Shaping a minibinder for a Roadblock/LAMTOR2 domain

A phenylalanine stands out from a helix on the target, with arginines on either side and the edge of a beta sheet nearby. This site belongs to a Roadblock/LAMTOR2 domain-containing protein from an Acidobacteriota bacterium. All structures and binding changes here are computed, not measured at the bench.

The target sequence is: MSFRDVLEGIRERVEGTLAVSLLGLDGITVDSINPGRVPLDVMGAEFSGFLKSIRLSNTELNTGEVQQFSLVTERYIAFVSAVTTEYYVLLVTTSNGNYGRARFELARAKQVLRDELS

The starting minibinder, 87 residues long, is: MKIKYIDVIFNPFKDVEIQLVEYTVKGKEYYGIAPKEQVKNGDGSDLKIFDYNLNTWVTVDRSDIIEKEYDEEEEVVHLTLDSVEVN

This is the structural model for those sequences.
Amino acid sequence: MSFRDVLEGIRERVEGTLAVSLLGLDGITVDSINPGRVPLDVMGAEFSGFLKSIRLSNTELNTGEVQQFSLVTERYIAFVSAVTTEYYVLLVTTSNGNYGRARFELARAKQVLRDELS
Amino acid sequence: MKIKYIDVIFNPFKDVEIQLVEYTVKGKEYYGIAPKEQVKNGDGSDLKIFDYNLNTWVTVDRSDIIEKEYDEEEEVVHLTLDSVEVN
């Protein structure tokens, strides 16, 4: 199963998806689907920074490994799922997106993507 | 970007294989994860699912499981439940 197939599956199964992307923490996009034309480049840079900061804090505070985080804004919901130490998935939905389904599909995708990226 | 709200999910299960679970209660669908062996075999104790809609634990009395089906292609267990207890 290709990276594109996994991302397309997320888009199909999560209602309200504006974009979904597989990114490295170094800011390199592996693949993306952006029918909502959201500013993925900017978002990717911002969320890479957030994930790095959360992980650094977790190490210093021994609070456990981050699996996912989400941010709600006025316009959309951004879901970030760590896949490996170096890669993550960014899923952007409309503001009325289904949190449970989005998080679930990211957890499913992580299992497949982790095998492909290892 | 104006952030209204942030949620962070840490690993709720340490050192166990997880099972993706979709469950229905009163016709509504919910999504979560649970320890694979507890979903598959169980030891008679209640089943605990970490629910992604609620971002918290729910407890399932096994007598409330009306139907359980394993979808091998999706690797998801589908449960039809009479009730759940939110913890």

In the starting model, the binder's first strand pairs with the target's sheet edge through backbone hydrogen bonds, running from target Val72 to Glu65. Binder Leu20, Tyr31, Tyr52 and Val76 gather around the helix phenylalanine, target Phe104. Each mutant is made from and compared with the baseline, meaning the best design so far.

Would Phe10→Tyr/Val21→Met/Asn53→Thr leave binding unaffected? Yes, predicted binding is essentially the same, and the baseline stays. On the first strand, Tyr10 keeps the old ring's contact with target Val66 and also reaches Asn58. Binder position 21 only grazes target Phe104 with either side chain, while loop residue 53 eases away from target Gly100. These small changes may be harmless or may cancel.

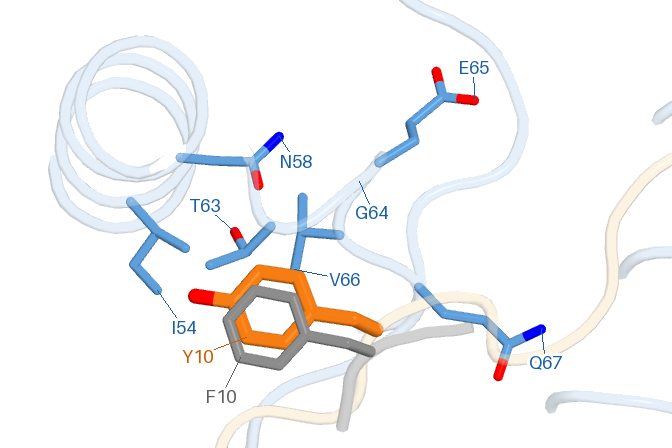
Phe10→Tyr is shown with the old side chain gray, the new one orange and target residues, including Asn58 and Val66, blue. Each close-up shows one of several predicted models, with close polar atoms joined by dashes; the text counts only contacts that most of the models share.

Is Tyr5→Lys predicted to improve on the baseline? Yes, it is an improvement and is carried forward. Both residues lie against target Val72 and pair with its backbone, so the contacts do not explain the gain. A flexible, polar side chain may suit this strand position better than a ring.

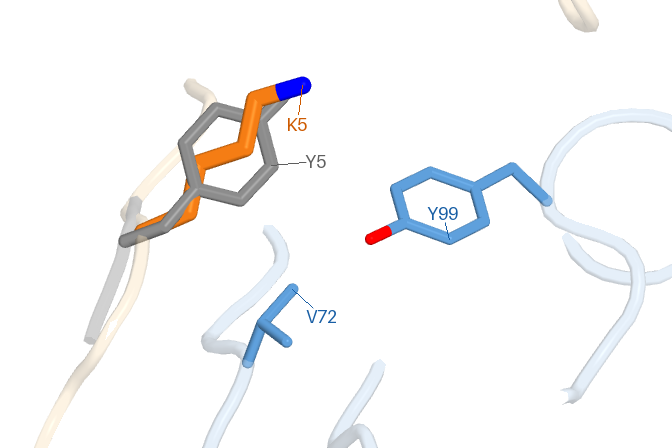
Tyr5→Lys is shown beside target Val72 and Tyr99.

What does Glu74→Arg do to binding? Predicted binding is unaltered, and the swap is left behind. This binder loop glutamate forms salt bridges with target Arg13 and Arg108. Arginine still touches Arg108 but puts positive charge near both it and target Arg101. That the reversal costs so little suggests these salt bridges contribute little, as is common for charge pairs exposed to water.

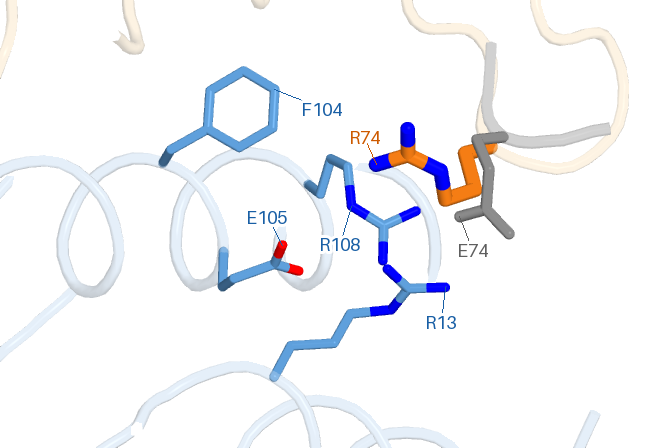
Binder Glu74→Arg appears with target Arg13, Phe104 and Arg108.

Should Tyr52→Phe bind worse than the baseline? Yes, it is predicted to be worse, so tyrosine stays. From a binder loop, either ring rests against target Gly100, Arg103, Phe104 and Ala107, and the backbone hydrogen bond to Arg103 survives. Elsewhere, binder Met1 loses touch with target Tyr76. The hydroxyl seems to matter, although the local contacts do not show why.

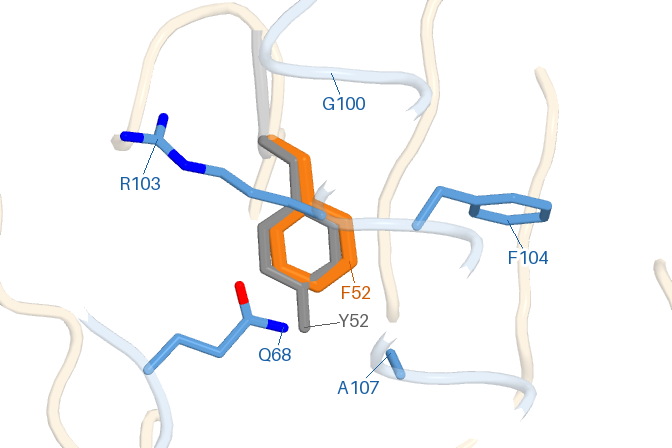
Tyr52→Phe is drawn with target Gly100, Arg103, Phe104 and Ala107.

Is it true that Lys5→Gln would make no difference? Yes, modelled binding hardly moves, and lysine remains. Glutamine keeps the same backbone pairing and packing with target Val72, though neighbouring binder Lys4 stops leaning on that valine. Since a neutral side chain does as well, the earlier gain here probably does not depend on positive charge.

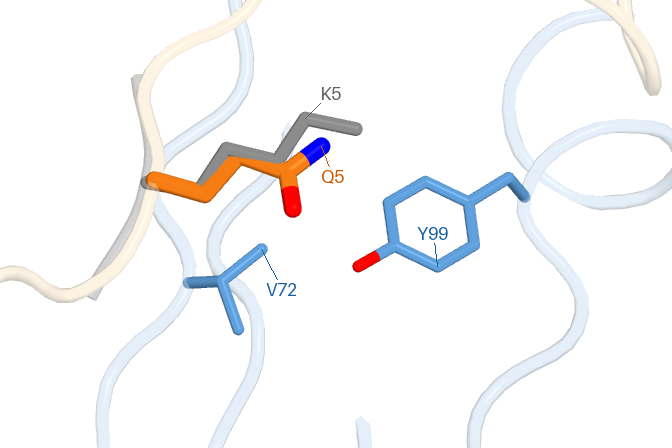
Lys5→Gln appears next to target Val72 and Tyr99.

Does Val8→Ile count as a predicted improvement? No, the two are roughly equal, and valine stays. This first-strand valine meets a hydrophobic patch of target Ile54, Val66 and Phe69, and isoleucine retains Ile54 and Phe69. Both are greasy, beta-branched residues suited to strands, which may be why either serves.

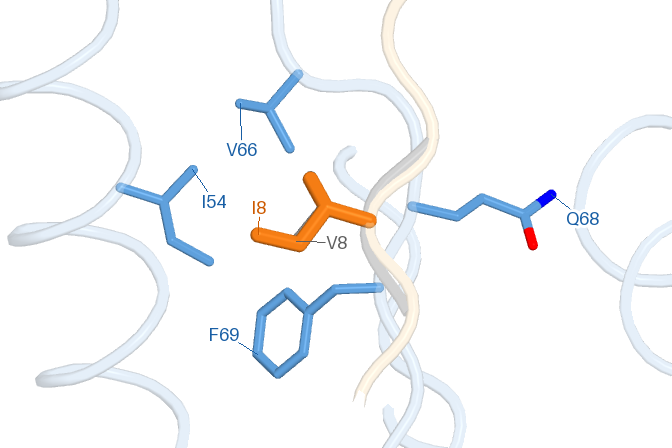
Val8→Ile is shown among target Ile54, Val66 and Phe69.

What follows from Lys2→Ala/Ile6→Thr/Phe10→Leu? Predicted binding is greatly reduced, and the mutant is dropped. In the baseline, binder Lys2 only brushes the target, Ile6 rests on target Leu71, and Phe10 meets target Asn58, Thr63 and Val66. The mutant cannot be placed reliably, so its contacts are unknown. Less hydrophobic cover along the paired strand is a plausible cause, but no single swap can be blamed.

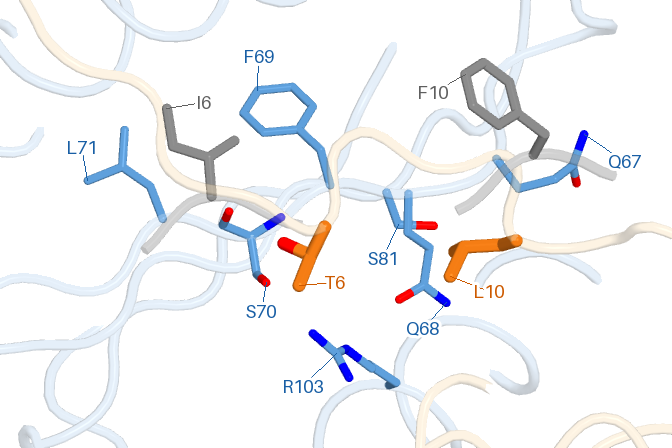
Phe10→Leu and Ile6→Thr are laid onto the earlier design's pose, near target Gln67, Phe69 and Leu71.

Should we expect Phe10→Trp to weaken binding? Yes, it falls below the baseline in the prediction and is not kept. Tryptophan retains the contacts with target Asn58, Thr63 and Val66, spreads onto Gly64 and Glu65, and hydrogen bonds to Asn58 and the Gly64 backbone. Extra contacts evidently do not guarantee a gain, and the larger ring may fit awkwardly against this target loop.

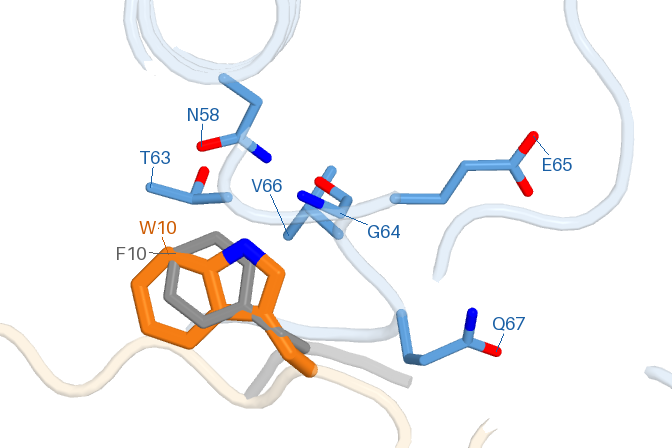
Phe10→Trp is drawn beside target Asn58, Gly64 and Val66.

Would binding be indifferent to Asn11→Asp? No, it is predicted to rise, and this mutant becomes the baseline. Just past the binder's first strand, both residues make a backbone hydrogen bond with target Glu65 and lie against Gln67. The swap adds negative charge with little change of shape. That might suit an arginine-rich site, but no new contact accounts for the gain.

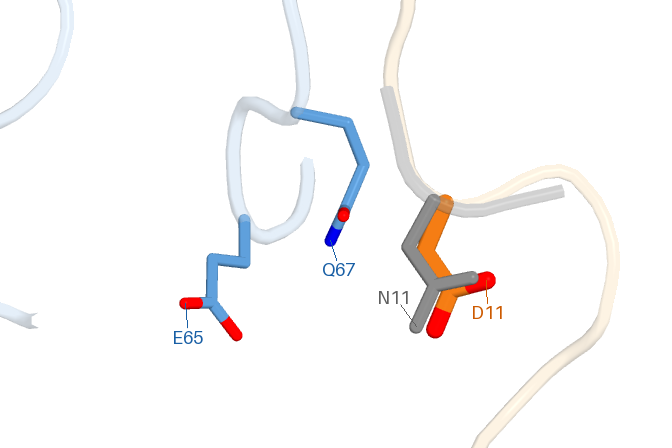
Asn11→Asp appears with target Glu65 and Gln67.

Is Lys5→Phe a predicted step forward? No, it is a step backward, and lysine is retained. Phenylalanine keeps the interactions with target Val72 and even adds packing against target Tyr99. Yet both aromatic residues tried here trail lysine, while glutamine matches it, which suggests a preference for a flexible, polar side chain.

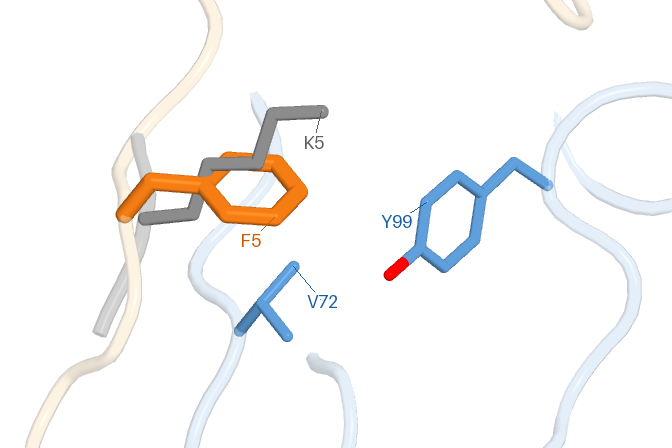
Lys5→Phe is shown with target Val72 and Tyr99.

How does Lys2→Ala/Phe10→Ile/Leu20→Glu affect binding? Computed binding falls sharply, so the baseline holds. Binder position 2 remains peripheral, and Ile10 keeps target Val66 while trading Asn58 for Gly64 and Glu65. On the binder's second strand, Leu20 sits against target Phe104, Ala107 and Arg108, whereas glutamate loses Ala107. Pressing a charge against Phe104 could be costly, though the combined swaps leave that unproven.

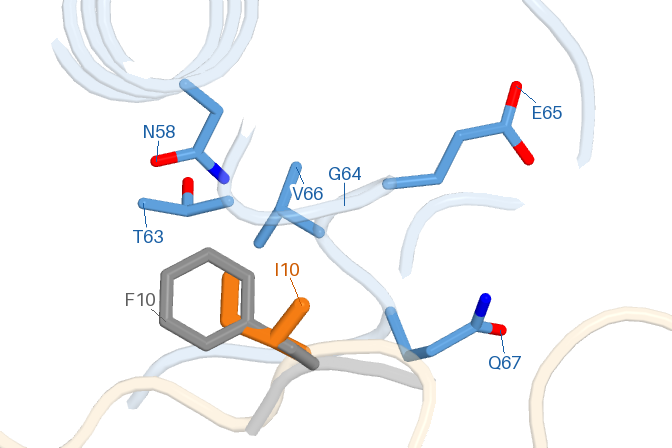
Phe10→Ile is drawn near target Asn58, Gly64, Glu65 and Val66.

Ought Asp15→Gly to bind worse than the baseline? No, it is expected to bind better, and the swap is kept. Neither residue makes lasting contact with the target, so the interface offers no direct explanation. Glycine allows backbone angles that other residues resist, and it may relax the loop between the binder's first two strands.

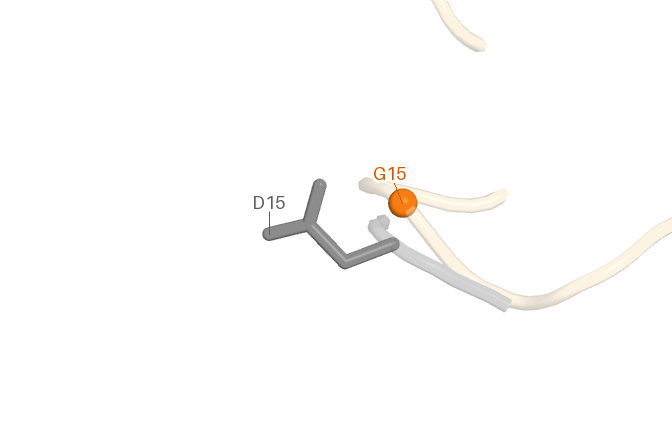
Asp15→Gly is shown with no target residue close enough to draw.

Would Lys4→Ser leave binding where it is? Yes, it is essentially unaffected in the model, and lysine stays. Binder Lys4 leans on target Val72 and Glu74, and serine replaces that packing with a hydrogen bond to the Val72 backbone. The backbone pairing between the strands persists with both, and it may be what matters most here.

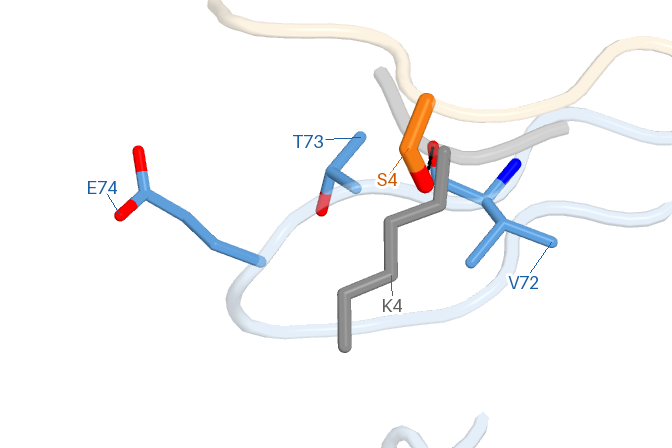
Lys4→Ser appears beside target Val72, Thr73 and Glu74.

Is Met1→Ile predicted to beat the baseline? No, it comes out about level and is not adopted. The binder's first residue touches target Thr73 and Tyr76 either way, and isoleucine adds Arg75. Chain ends are often mobile, so an extra contact here may be worth little.

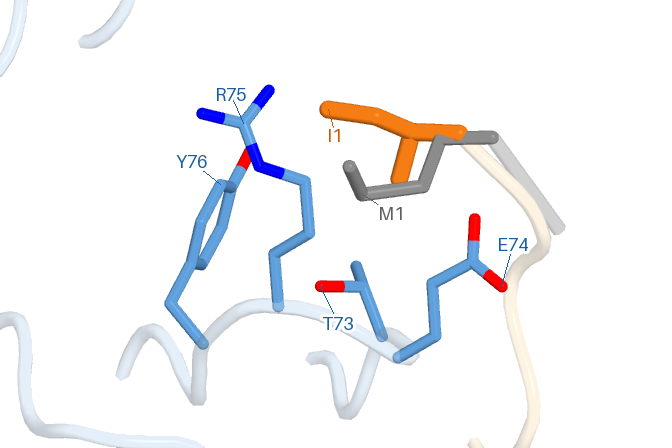
Met1→Ile is drawn with target Thr73, Arg75 and Tyr76.

What is the consequence of Phe10→Asn/Asp46→Tyr/Asp51→Ser? Predicted binding is enhanced, and all three swaps enter the baseline. Where Phe10 lies against target Asn58, Thr63 and Val66, the smaller Asn10 hydrogen bonds to Asn58 and the Thr63 backbone. An amide plausibly suits this polar rim. Binder positions 46 and 51, on the fourth strand, have no persistent target contact before or after, but losing two negative charges could act indirectly, so the credit belongs to the set.

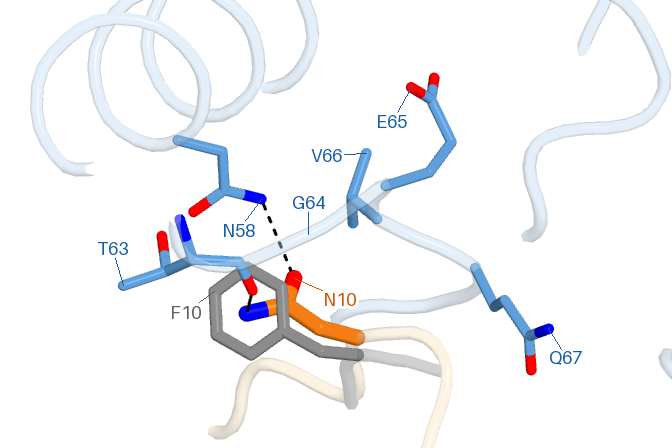
Phe10→Asn is shown near target Asn58, Thr63 and Val66.

Should Leu20→Ile bind less well than the baseline? Yes, it is predicted to be far worse, and leucine stays. Isoleucine touches the same target residues, Phe104, Ala107 and Arg108, but binder Tyr52 loses its contact with target Gly100. Moving the side chain's branch closer to the backbone may disturb how the binder seats on the helix. Hydrophobicity alone appears insufficient here.

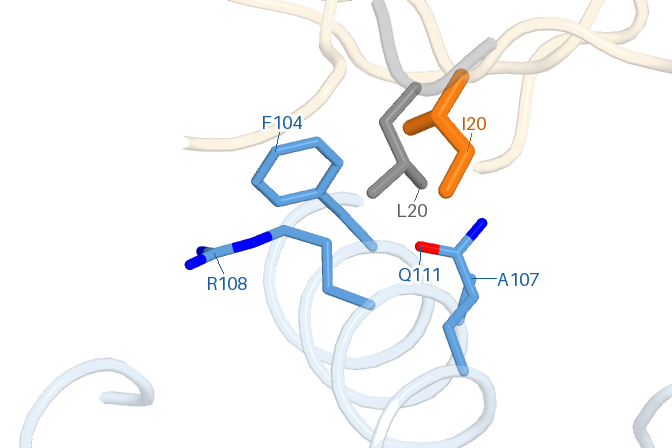
Leu20→Ile appears with target Phe104, Ala107 and Arg108.

Is it true that Asp7→Arg would leave binding untouched? No, predicted binding drops steeply, and the swap is discarded. Binder Asp7 pairs with the backbone of target Ser70 and forms a salt bridge with target Arg103. Arginine keeps the pairing and reaches target Tyr99, but sets like charges side by side. A new hydrogen bond from binder Asn55 to Arg103 does not make up the loss. Unlike the salt bridges of binder Glu74, this one seems important, perhaps because it lies at the heart of the interface.

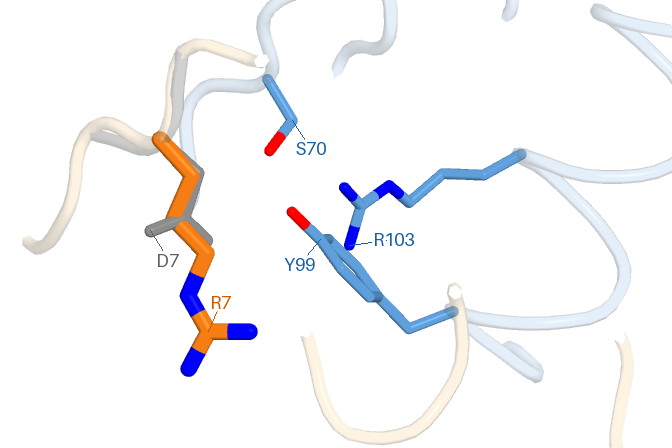
Asp7→Arg is drawn with target Ser70, Tyr99 and Arg103.

Is Tyr52→Phe a predicted improvement when made on the present baseline? No, it is again a step backward and is not kept. The ring's contacts with the target helix are unchanged, and this time binder Ile9 loses its packing against target Arg103. The same result in two backgrounds strengthens the case for the hydroxyl, though its role remains unexplained.

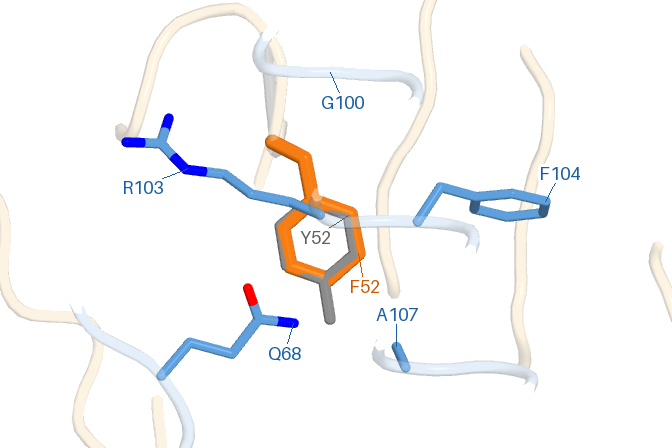
Tyr52→Phe is shown among target Gln68, Arg103 and Phe104.

What does Ile18→Ala mean for binding? Predicted binding is reduced, so isoleucine remains. On the binder's second strand, Ile18 only skims target Gln111, and alanine makes no lasting contact. So faint a touch hardly explains the loss, and isoleucine may also support the strand that carries binder Leu20.

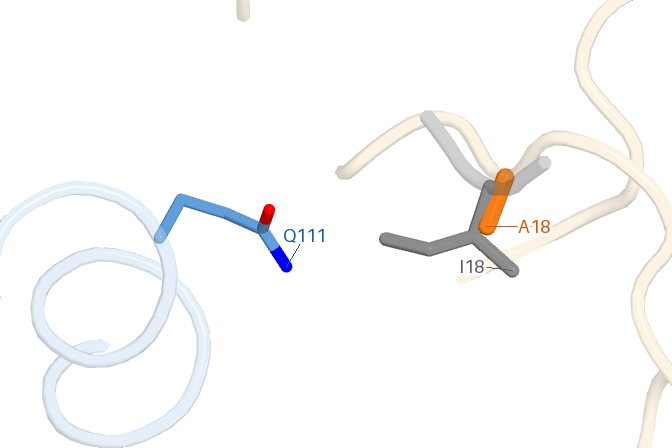
Ile18→Ala appears beside target Gln111.

The best design overall carries Tyr5→Lys/Phe10→Asn/Asn11→Asp/Asp15→Gly/Asp46→Tyr/Asp51→Ser. It is predicted to bind far better than the starting design, and its interface is modelled with confidence.

Its sequence is: MKIKKIDVINDPFKGVEIQLVEYTVKGKEYYGIAPKEQVKNGDGSYLKIFSYNLNTWVTVDRSDIIEKEYDEEEEVVHLTLDSVEVN

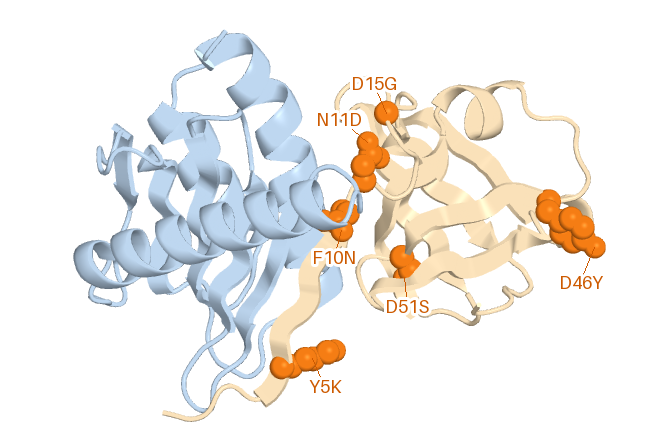
The whole final complex shows the target in pale blue and the binder in pale orange, with side chains that differ from the start as orange spheres.

The predictions favor a binder whose residues 4 to 11 pair with the target's backbone from Val72 to Glu65. Along that stretch, the favored design has hydrophobic Ile6 against target Leu71, valine or isoleucine at position 8 against target Ile54 and Phe69, and Asp7 facing target Arg103. Lysine or glutamine is preferred at binder position 5, aspartate at 11 and glycine at 15. Asparagine at 10 offers hydrogen bonds to target Asn58 and Thr63, though it is supported only together with Tyr46 and Ser51.

Against the helix bearing target Phe104, the predictions favor leucine at binder position 20 and tyrosine at 52, with Ile18 retained nearby. Binder Tyr31 and Val76 also cover this patch but are untested, while positions 1, 4 and 74 tolerate the swaps tried. The things to avoid are a positive charge at binder position 7, isoleucine and possibly glutamate at 20, an aromatic ring at 5, tryptophan at 10, alanine at 18 and loss of the hydroxyl at 52.